A lysine on an exposed loop marked the binding site on the OmpA-like domain-containing protein of Bdellovibrio bacteriovorus, with hydrophobic residues and an aspartate beside it and a charged helix and loop nearby. The binder was an antibody Fv, numbered sequentially along each chain. All structures and binding effects were predictions from computer-built interfaces, and none was measured.

Target sequence, possibly a single domain: MTSIIRLALALGFVGAITYAQPDVELATARMVGASQVAPVFFEPGKNNMNGEEKKELRSFFTSLRESDKIKSVRVLSWGDREYPAKDEKASAKQISLAKDRADSIKKFLQQDLKIDSVDTHNMTERPSKLSELFKTDDYEVKSSAEATGAAPAQNKTGVFEEMARSTTALVLVVLQ

Starting heavy and light chains: VH: QVQLVQSGGGVVQPGRSLKLSCLASGYISSLGGMNWVKQRPGRGLEWIGRINMGSGNTHYNQDFKDRFTISRDKSKNTLYLQMNSLRPEDTAVYYCAREKILRFSDWGQGTLVTVSS VL: DIQMTQSPSTLSASVGDRVTITCKASENIEVVLSWYQQKPGKAPKLLIYGASNLRTGVPSRFSGSGSGTDFTLTISSLQPDDFATYYCGQGFSQHDTFGQGTKVEVK

Predicted complex (target, then binder):
Amino acid sequence: MTSIIRLALALGFVGAITYAQPDVELATARMVGASQVAPVFFEPGKNNMNGEEKKELRSFFTSLRESDKIKSVRVLSWGDREYPAKDEKASAKQISLAKDRADSIKKFLQQDLKIDSVDTHNMTERPSKLSELFKTDDYEVKSSAEATGAAPAQNKTGVFEEMARSTTALVLVVLQ
Amino acid sequence: QVQLVQSGGGVVQPGRSLKLSCLASGYISSLGGMNWVKQRPGRGLEWIGRINMGSGNTHYNQDFKDRFTISRDKSKNTLYLQMNSLRPEDTAVYYCAREKILRFSDWGQGTLVTVSS
Amino acid sequence: DIQMTQSPSTLSASVGDRVTITCKASENIEVVLSWYQQKPGKAPKLLIYGASNLRTGVPSRFSGSGSGTDFTLTISSLQPDDFATYYCGQGFSQHDTFGQGTKVEVK
């Protein structure tokens, strides 16, 4: 049972389990060549990682099989809102919040876990036209996340978007 | 599997310098953090420091920082330990070791350094 | 710096014995604890990482447990190849440290 599911049940939320369900997360990972995924939760408006999130992420990485070689790590970060629909732009405040969350995770991975190859993807921005034209990694990650339902557009979510009590970043591990 | 082959040891007089080498097999990006570890005869293991082979960033045990320097040559997949102002207590076997997510997964065969007065 | 204290320093045992080695950290290191085996004249060899994860190729008679500050390495049935010195090491902090070692020798 993932941290999202346990948190939702502990808070008494009924019916709508979060956008970061295990099956959807794993499907997104497969589409971008990753084999492992871990969620990270933030308090609304906050970009700091609390001690429990650090502990869980540290445990996730230290339990990876010794035979596995990390090629890269990708961090998908949201603000306190869903991925924007086509032709929709998130506020500057939300874009900055998502960026700061990704930076916090990246700093933790690099400094504490000594994982250097970390790419970030701001899930409050759709890929640029140039990124789409050249089929960059940012375009592929965001397209895959949308297609699998890991990044549903604003008009598809319910309970957790309105409550904004905790939001998710996803840490995708690409193994060699 | 990463293989680490060490060289550069020997007998030196106190006050002299010595440069140890550690040749790594594999892609540079898969080498991550590379470390040096000291083991005095009949003693345990003591971490000296690490370098990220990609970025060149280093981190040191403060006991060694003033006399020892870690560097690398990316084109040769080689890690170095420059040891200056050597003392008799620096007599030890020196290991290079690859860190994989907070543990030392691969070790070189060790290089003996003897500092004799 | 996080100090790592192993017990015992030396352990005499016979083939077939169950061997238990402990490692105590001066601070909480969660599960970021590794066990290494070293034979005379050889480099250390990683056995266990993340407190309890057995490295591929290490015999299943080796196991590790613990979290926080107290950790244990167990050899369920000692074999002739297992006479060696064992070290724990923590990677939780930026300054890696090792236990002083436990020599497992023939009784």
């Amino acid at each position: 049972m993932t941290s999202i599911i346990r948190l939702a049940l502990a808070l008494g939320f009924v019916g709508a389990i979060t956008y970061a369900q295990p099956d959807v997360e794993l499907a997104t990972a497969r589409m971008v060549g990753a084999s492992q995924v871990a969620p990270v939760f933030f308090e609304p408006g906050k970009n700091n990682m609390n001690g429990e999130e650090k502990k869980e992420l540290r445990s996730f990485f230290t339990s990876l099989r010794e035979s596995d070689k990390i090629k890269s790590v990708r961090v998908l970060s949201w603000g306190d809102r869903e991925y924007p629909a086509k032709d929709e732009k998130a506020s500057a405040k939300q874009i900055s919040l998502a960026k700061d969350r990704a930076d916090s995770i990246k700093k933790f991975l690099q400094q504490d876990l000594k994982i250097d190859s970390v790419d970030t993807h701001n899930m409050t921005e759709r890929p640029s036209k140039l990124s789409e034209l050249f089929k960059t990694d940012d375009y592929e990650v965001k397209s895959s996340a949308e297609a699998t339902g890991a990044a549903p557009a604003q008009n598809k979510t319910g309970v957790f978007e309105e409550m904004a009590r905790s939001t998710t970043a996803l840490v995708l591990v690409v193994l060699q | 599997q990463v293989q680490l082959v060490q060289s550069g040891g020997g007998v030196v007089q106190p006050g002299r310098s010595l440069k140890l080498s550690c040749l790594a097999s594999g892609y540079i990006s898969s080498l991550g953090g590379m470390n040096w570890v000291k083991q005095r005869p009949g003693r345990g293991l003591e971490w000296i420091g690490r370098i990220n082979m990609g970025s060149g960033n280093t981190h040191y045990n403060q006991d060694f920082k003033d006399r020892f320097t870690i560097s690398r040559d990316k084109s040769k997949n080689t890690l170095y330990l420059q040891m200056n102002s050597l003392r008799p207590e620096d007599t030890a076997v020196y290991y290079c070791a690859r860190e994989k997510i907070l543990r030392f997964s691969d070790w070189g065969q060790g290089t003996l350094v003897t500092v004799s007065s | 710096d996080i100090q790592m204290t192993q017990s015992p320093s030396t352990l005499s045992a016979s083939v077939g014995d169950r061997v238990t080695i402990t490692c105590k950290a001066s601070e909480n290191i969660e599960v970021v604890l590794s066990w290494y085996q070293q034979k005379p004249g050889k480099a250390p060899k990683l056995l266990i990482y993340g407190a309890s994860n057995l490295r591929t190729g290490v015999p299943s008679r080796f196991s590790g447990s613990g979290s926080g500050t107290d950790f244990t390495l167990t050899i369920s049935s000692l074999q002739p190849d297992d006479f060696a010195t064992y070290y724990c090491g923590q990677g939780f902090s930026q300054h890696d440290t090792f236990g002083q070692g436990t020599k497992v020798e023939v009784k």

In the starting model, that lysine, target Lys114, formed a salt bridge with heavy Glu99 and lay against the like-charged heavy Arg50. Each mutant was compared with the parent sequence, meaning the best design up to that point.

Heavy L102M with light E30G sent computed binding sharply down. In the parent sequence, heavy Leu102 of CDR-H3 rested on target Leu113 and Lys114, while light Glu30 of CDR-L1 lay against target Lys55 and formed a salt bridge with Arg58. The mutant could not be placed reliably. Removing the charge pair or reshaping the hydrophobic contact may each have contributed.

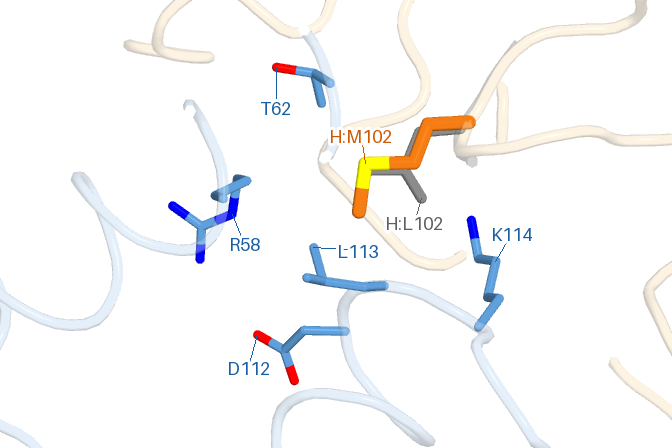
Heavy L102M overlaid on the parent pose near target Leu113 and Lys114, with the old side chain gray, the new one orange and target residues blue. These views use one predicted model apiece and draw its polar contacts as dashes; the description keeps to bonds found in a majority of the models.

Computed binding went down with light Y49E and R55S. Light Tyr49, a framework residue, had covered target Arg65 and Glu66 and hydrogen-bonded to the backbone of Leu64 and Glu66. Light Arg55 of CDR-L2 had formed a salt bridge with the same glutamate. No dependable pose emerged, plausibly because an acid now approached target Glu66 just as its positive partner was removed.

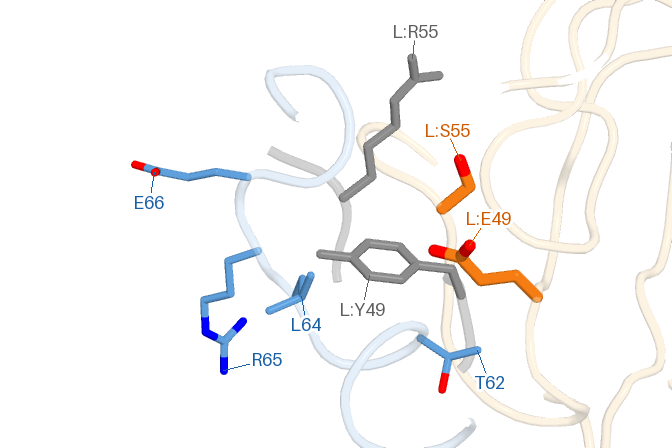
Light Y49E and R55S beside target Leu64, Arg65 and Glu66.

With heavy L31A alone, computed binding went down steeply. Heavy Leu31 of CDR-H1 had made no consistent contact with the target, and the mutant's position was uncertain, so the contacts did not explain the loss.

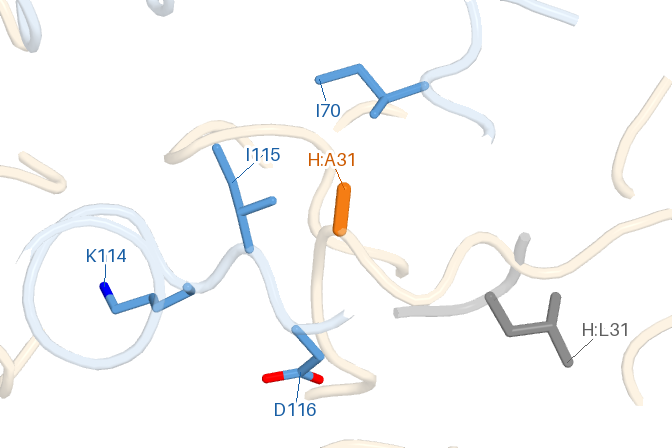
Heavy L31A overlaid on the parent pose near target Ile70, Ile115 and Asp116.

Combining heavy K100G and S105A in CDR-H3 took computed binding far down. Heavy Lys100 had hydrogen-bonded to the backbone of target Glu66 and Asp68, whereas heavy Ser105 only grazed Glu66. The model found no convincing arrangement for the mutant. Glycine could not supply those side-chain bonds and may have loosened the loop, although its effect was not isolated.

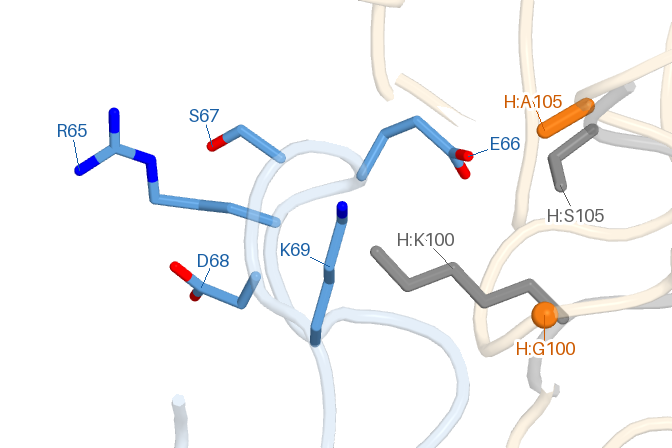
Heavy K100G and S105A overlaid on the parent pose near target Glu66 and Asp68.

Light Y49I also drove computed binding down by a wide margin, and left the binding orientation unresolved. Isoleucine remained hydrophobic but lacked the flat ring and hydroxyl that tyrosine had presented to the target loop from Leu64 to Glu66. This single mutation suggested that hydrophobicity alone was insufficient there.

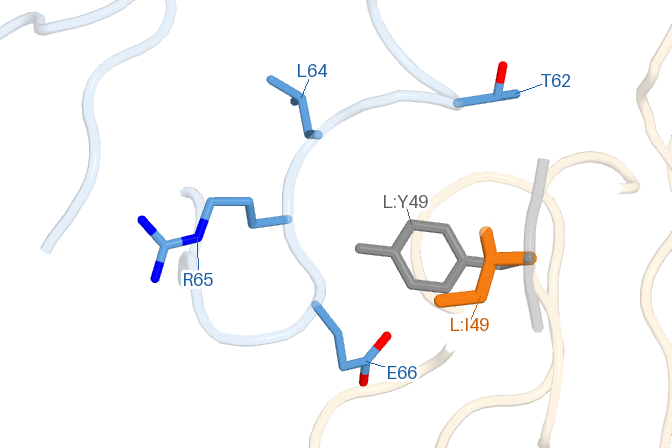
Light Y49I beside target Leu64, Arg65 and Glu66.

Heavy K100Q made computed binding go up. The lysine's backbone hydrogen bonds gave way to glancing contact with target Ser67 and Asp68. Heavy Arg103 gained a hydrogen bond to the backbone of target Thr62 but lost its salt bridge with Glu66, and light Tyr49 lost its backbone hydrogen bonds. These shifts did not readily explain the gain, although a neutral amide may have been easier to bury than a charge. K100Q entered the parent sequence.

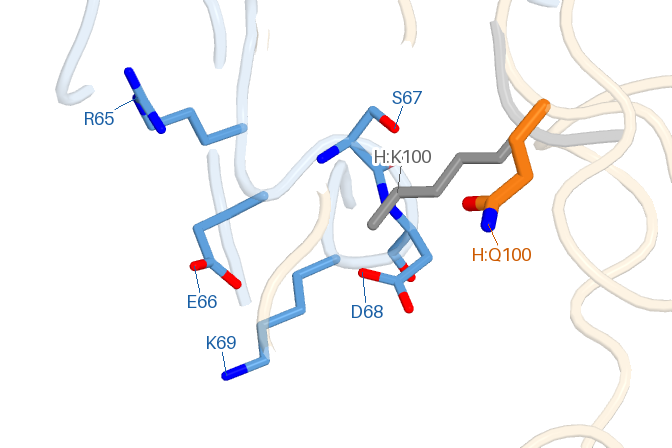
Heavy K100Q beside target Glu66, Ser67 and Asp68.

Computed binding stayed about level after heavy I28L and N52D. Heavy position 28 had no lasting target contact with either side chain. In CDR-H2, heavy Asn52 had hydrogen-bonded to target Asp116, and aspartate replaced that bond with neighboring like charges. A new hydrogen bond from the light Ser93 backbone to target Lys114 may have compensated. Neither mutation was kept.

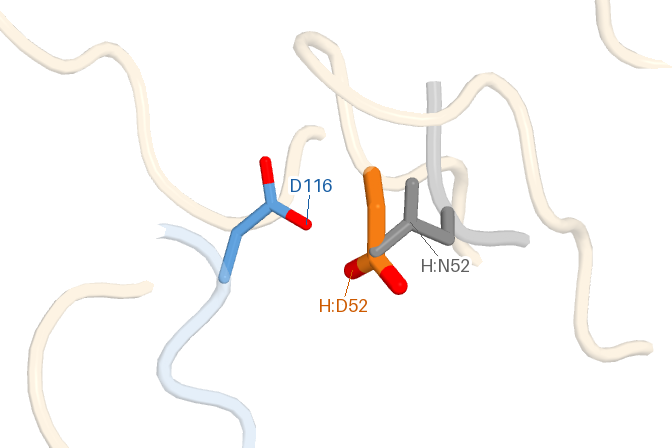
Heavy N52D beside target Asp116.

For light E30G with Y49N, computed binding went down markedly. The parent sequence had paired light Glu30 with target Arg58 and laid light Tyr49 against target Arg65. The mutant, which had no trustworthy pose, lacked both the acid and the ring, and either loss could have been responsible.

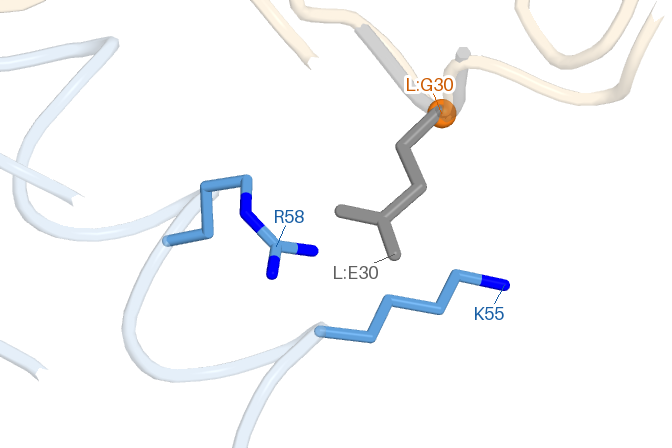
Light E30G overlaid on the parent pose near target Lys55 and Arg58.

Heavy L31A together with N52Y moved computed binding up. Heavy Leu31 had by now come to rest on target Ile70, and alanine preserved that contact. Heavy Tyr52 gave up the asparagine's bond to target Asp116, instead lying across Lys114 and Asp116 and hydrogen-bonding to the Lys114 backbone. Heavy Ser29 and Ser30 gained hydrogen bonds to the backbone of target Ile70 and Lys71, respectively, and heavy Ser55 bonded to Asp116.

Because L31A alone had been unfavorable, its effect appeared to depend on context, whether the new tyrosine or the earlier K100Q. Both L31A and N52Y were carried forward.

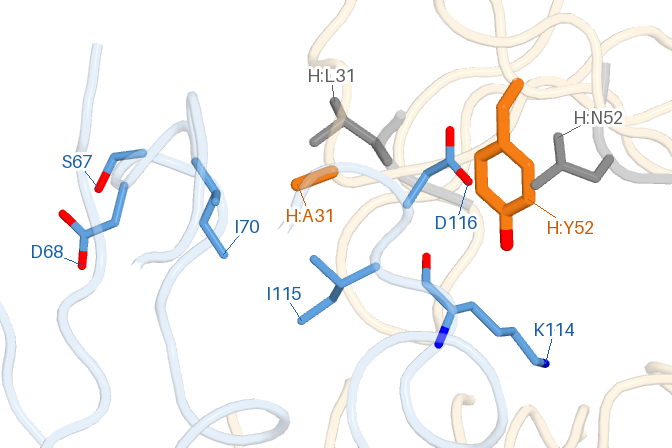
Heavy L31A and N52Y beside target Ile70, Lys114 and Asp116.

When heavy A31R was paired with light Y49M, computed binding went far down. Heavy Arg31 reached beyond target Ile70 to Lys71, Ser72 and Ser117, and bonded to the Lys71 backbone, while heavy Ser30 lost its bond there. Light Met49 still lay against target Arg65, and light Val32 gained contact with target Thr62. The broader contact therefore did not account for the result. A positive charge near target Lys71 or the missing tyrosine ring may have been costly.

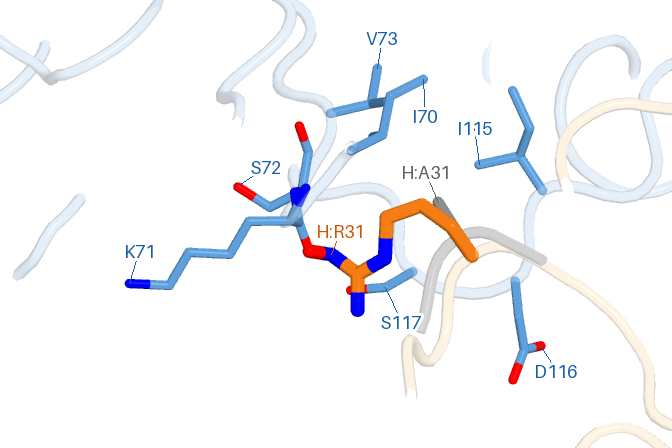
Heavy A31R beside target Ile70, Lys71, Ser72 and Ser117.

Heavy I101Q and L102R brought computed binding down heavily, with no well-defined complex. Heavy Ile101 had nestled against target Phe61, Ile70 and Ile115, and heavy Leu102 against Leu113 and Lys114. Polar side chains probably suited this hydrophobic patch poorly, and the arginine may also have been repelled by target Lys114.

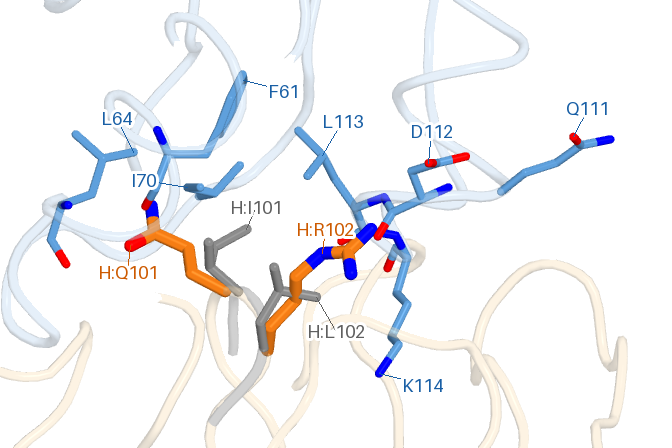
Heavy I101Q and L102R overlaid on the parent pose near target Phe61, Ile70, Leu113 and Lys114.

Computed binding likewise went down substantially with heavy Q100H and R103G. In the current parent sequence, heavy Gln100 hydrogen-bonded to the backbone of target Asp68, and heavy Arg103 to that of Thr62 and Leu64. The mutant's placement was doubtful. Histidine may have fitted poorly, or glycine may have left CDR-H3 too flexible.

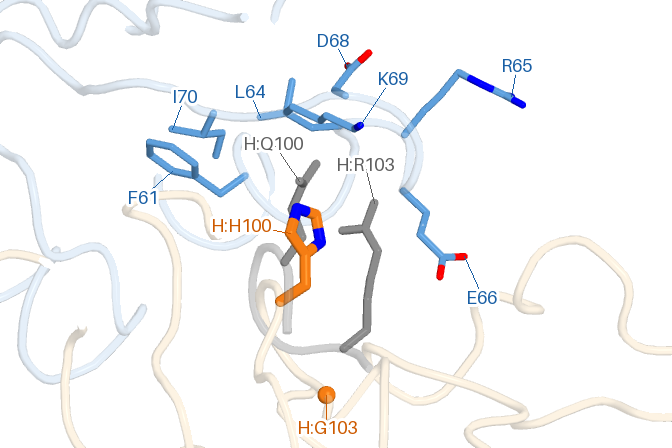
Heavy Q100H and R103G beside target Leu64, Glu66 and Asp68.

Heavy G32L with R103Y sent computed binding up. Heavy Gly32 had only brushed target Lys114, whereas leucine settled against Ile115. Heavy Tyr103 lost the arginine's backbone bonds and made only marginal contact with target Glu66, suggesting that those bonds were dispensable. Heavy Ala31 moved from target Ile70 to Ser117 and formed a backbone-to-backbone hydrogen bond with Asp116, which also gained a bond from heavy Asn57.

The salt bridge from heavy Glu99 to target Lys114 disappeared, as did the contact of light Glu30 with target Lys55. A closer fit around target Ile115 and Asp116 may have outweighed these losses, though neither mutation was tested alone. Both joined the parent sequence.

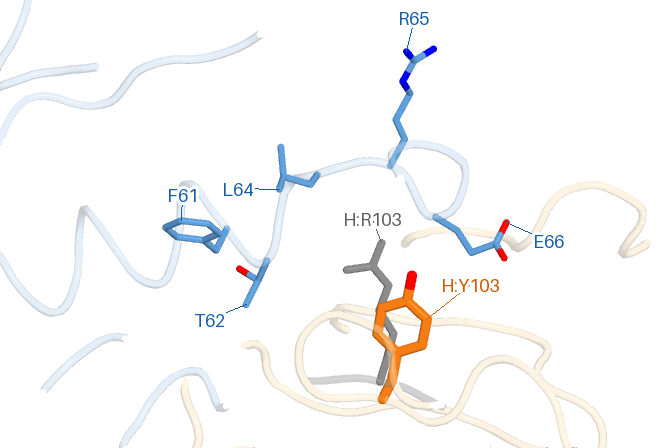
Heavy R103Y beside target Thr62, Leu64 and Glu66.

Light N53F and F92Y left computed binding essentially unchanged. In CDR-L2, light Asn53 had skimmed target Thr62, and phenylalanine leaned on Ser63 instead. In CDR-L3, light Tyr92 lay against target Arg58 just as phenylalanine had, suggesting that either ring could serve. These mutations were not retained.

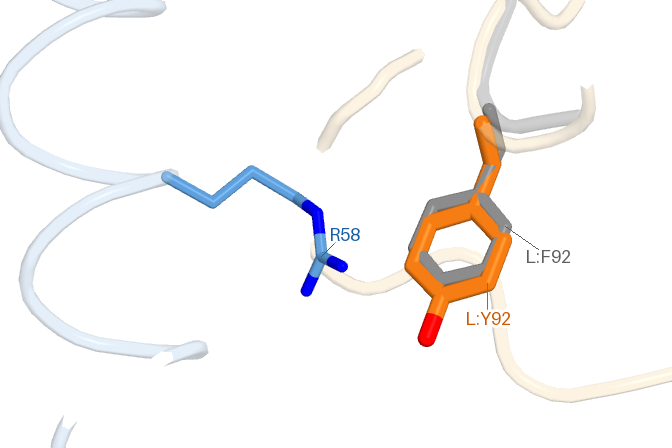
Light F92Y beside target Arg58.

The best design overall carried heavy L31A, G32L, N52Y, K100Q and R103Y with the original light chain. Its computed binding was far above that of the start, and its interface was modelled with confidence.

Final heavy and light chains: VH: QVQLVQSGGGVVQPGRSLKLSCLASGYISSALGMNWVKQRPGRGLEWIGRIYMGSGNTHYNQDFKDRFTISRDKSKNTLYLQMNSLRPEDTAVYYCAREQILYFSDWGQGTLVTVSS VL: DIQMTQSPSTLSASVGDRVTITCKASENIEVVLSWYQQKPGKAPKLLIYGASNLRTGVPSRFSGSGSGTDFTLTISSLQPDDFATYYCGQGFSQHDTFGQGTKVEVK

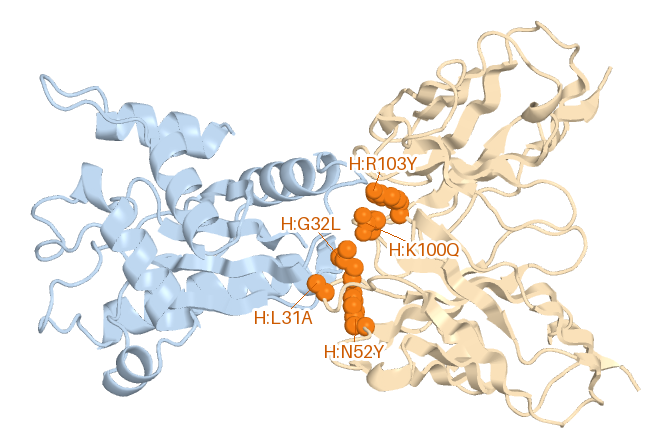
The final complex, with the target pale blue, the binder pale orange and side chains that differ from the start shown as orange spheres.

Taken together, the predictions favored branched hydrophobic side chains at heavy 32, 101 and 102, covering target Phe61, Ile70, Leu113 and Ile115. Around target Lys114 and Asp116, they favored tyrosine at heavy 52 accompanied by alanine at heavy 31, with heavy Ser55 and Asn57 hydrogen-bonding to the aspartate. Target Lys114 was held in the final model by light Asp96 and the backbone of light Gly91 and Ser93, although those positions were never varied. Neutral glutamine was preferred to lysine at heavy 100.

Elsewhere on the light chain, the predictions favored keeping Tyr49 and Arg55 against the target's Arg65–Glu66 loop, and Glu30 and an aromatic residue at position 92 against target Arg58. They argued against replacing light Tyr49 with a nonaromatic residue, making heavy 101 and 102 polar, or introducing glycine at heavy 100, heavy 103 or light 30. Most of these preferences came from paired mutations, so they applied more securely to the combinations than to any single position.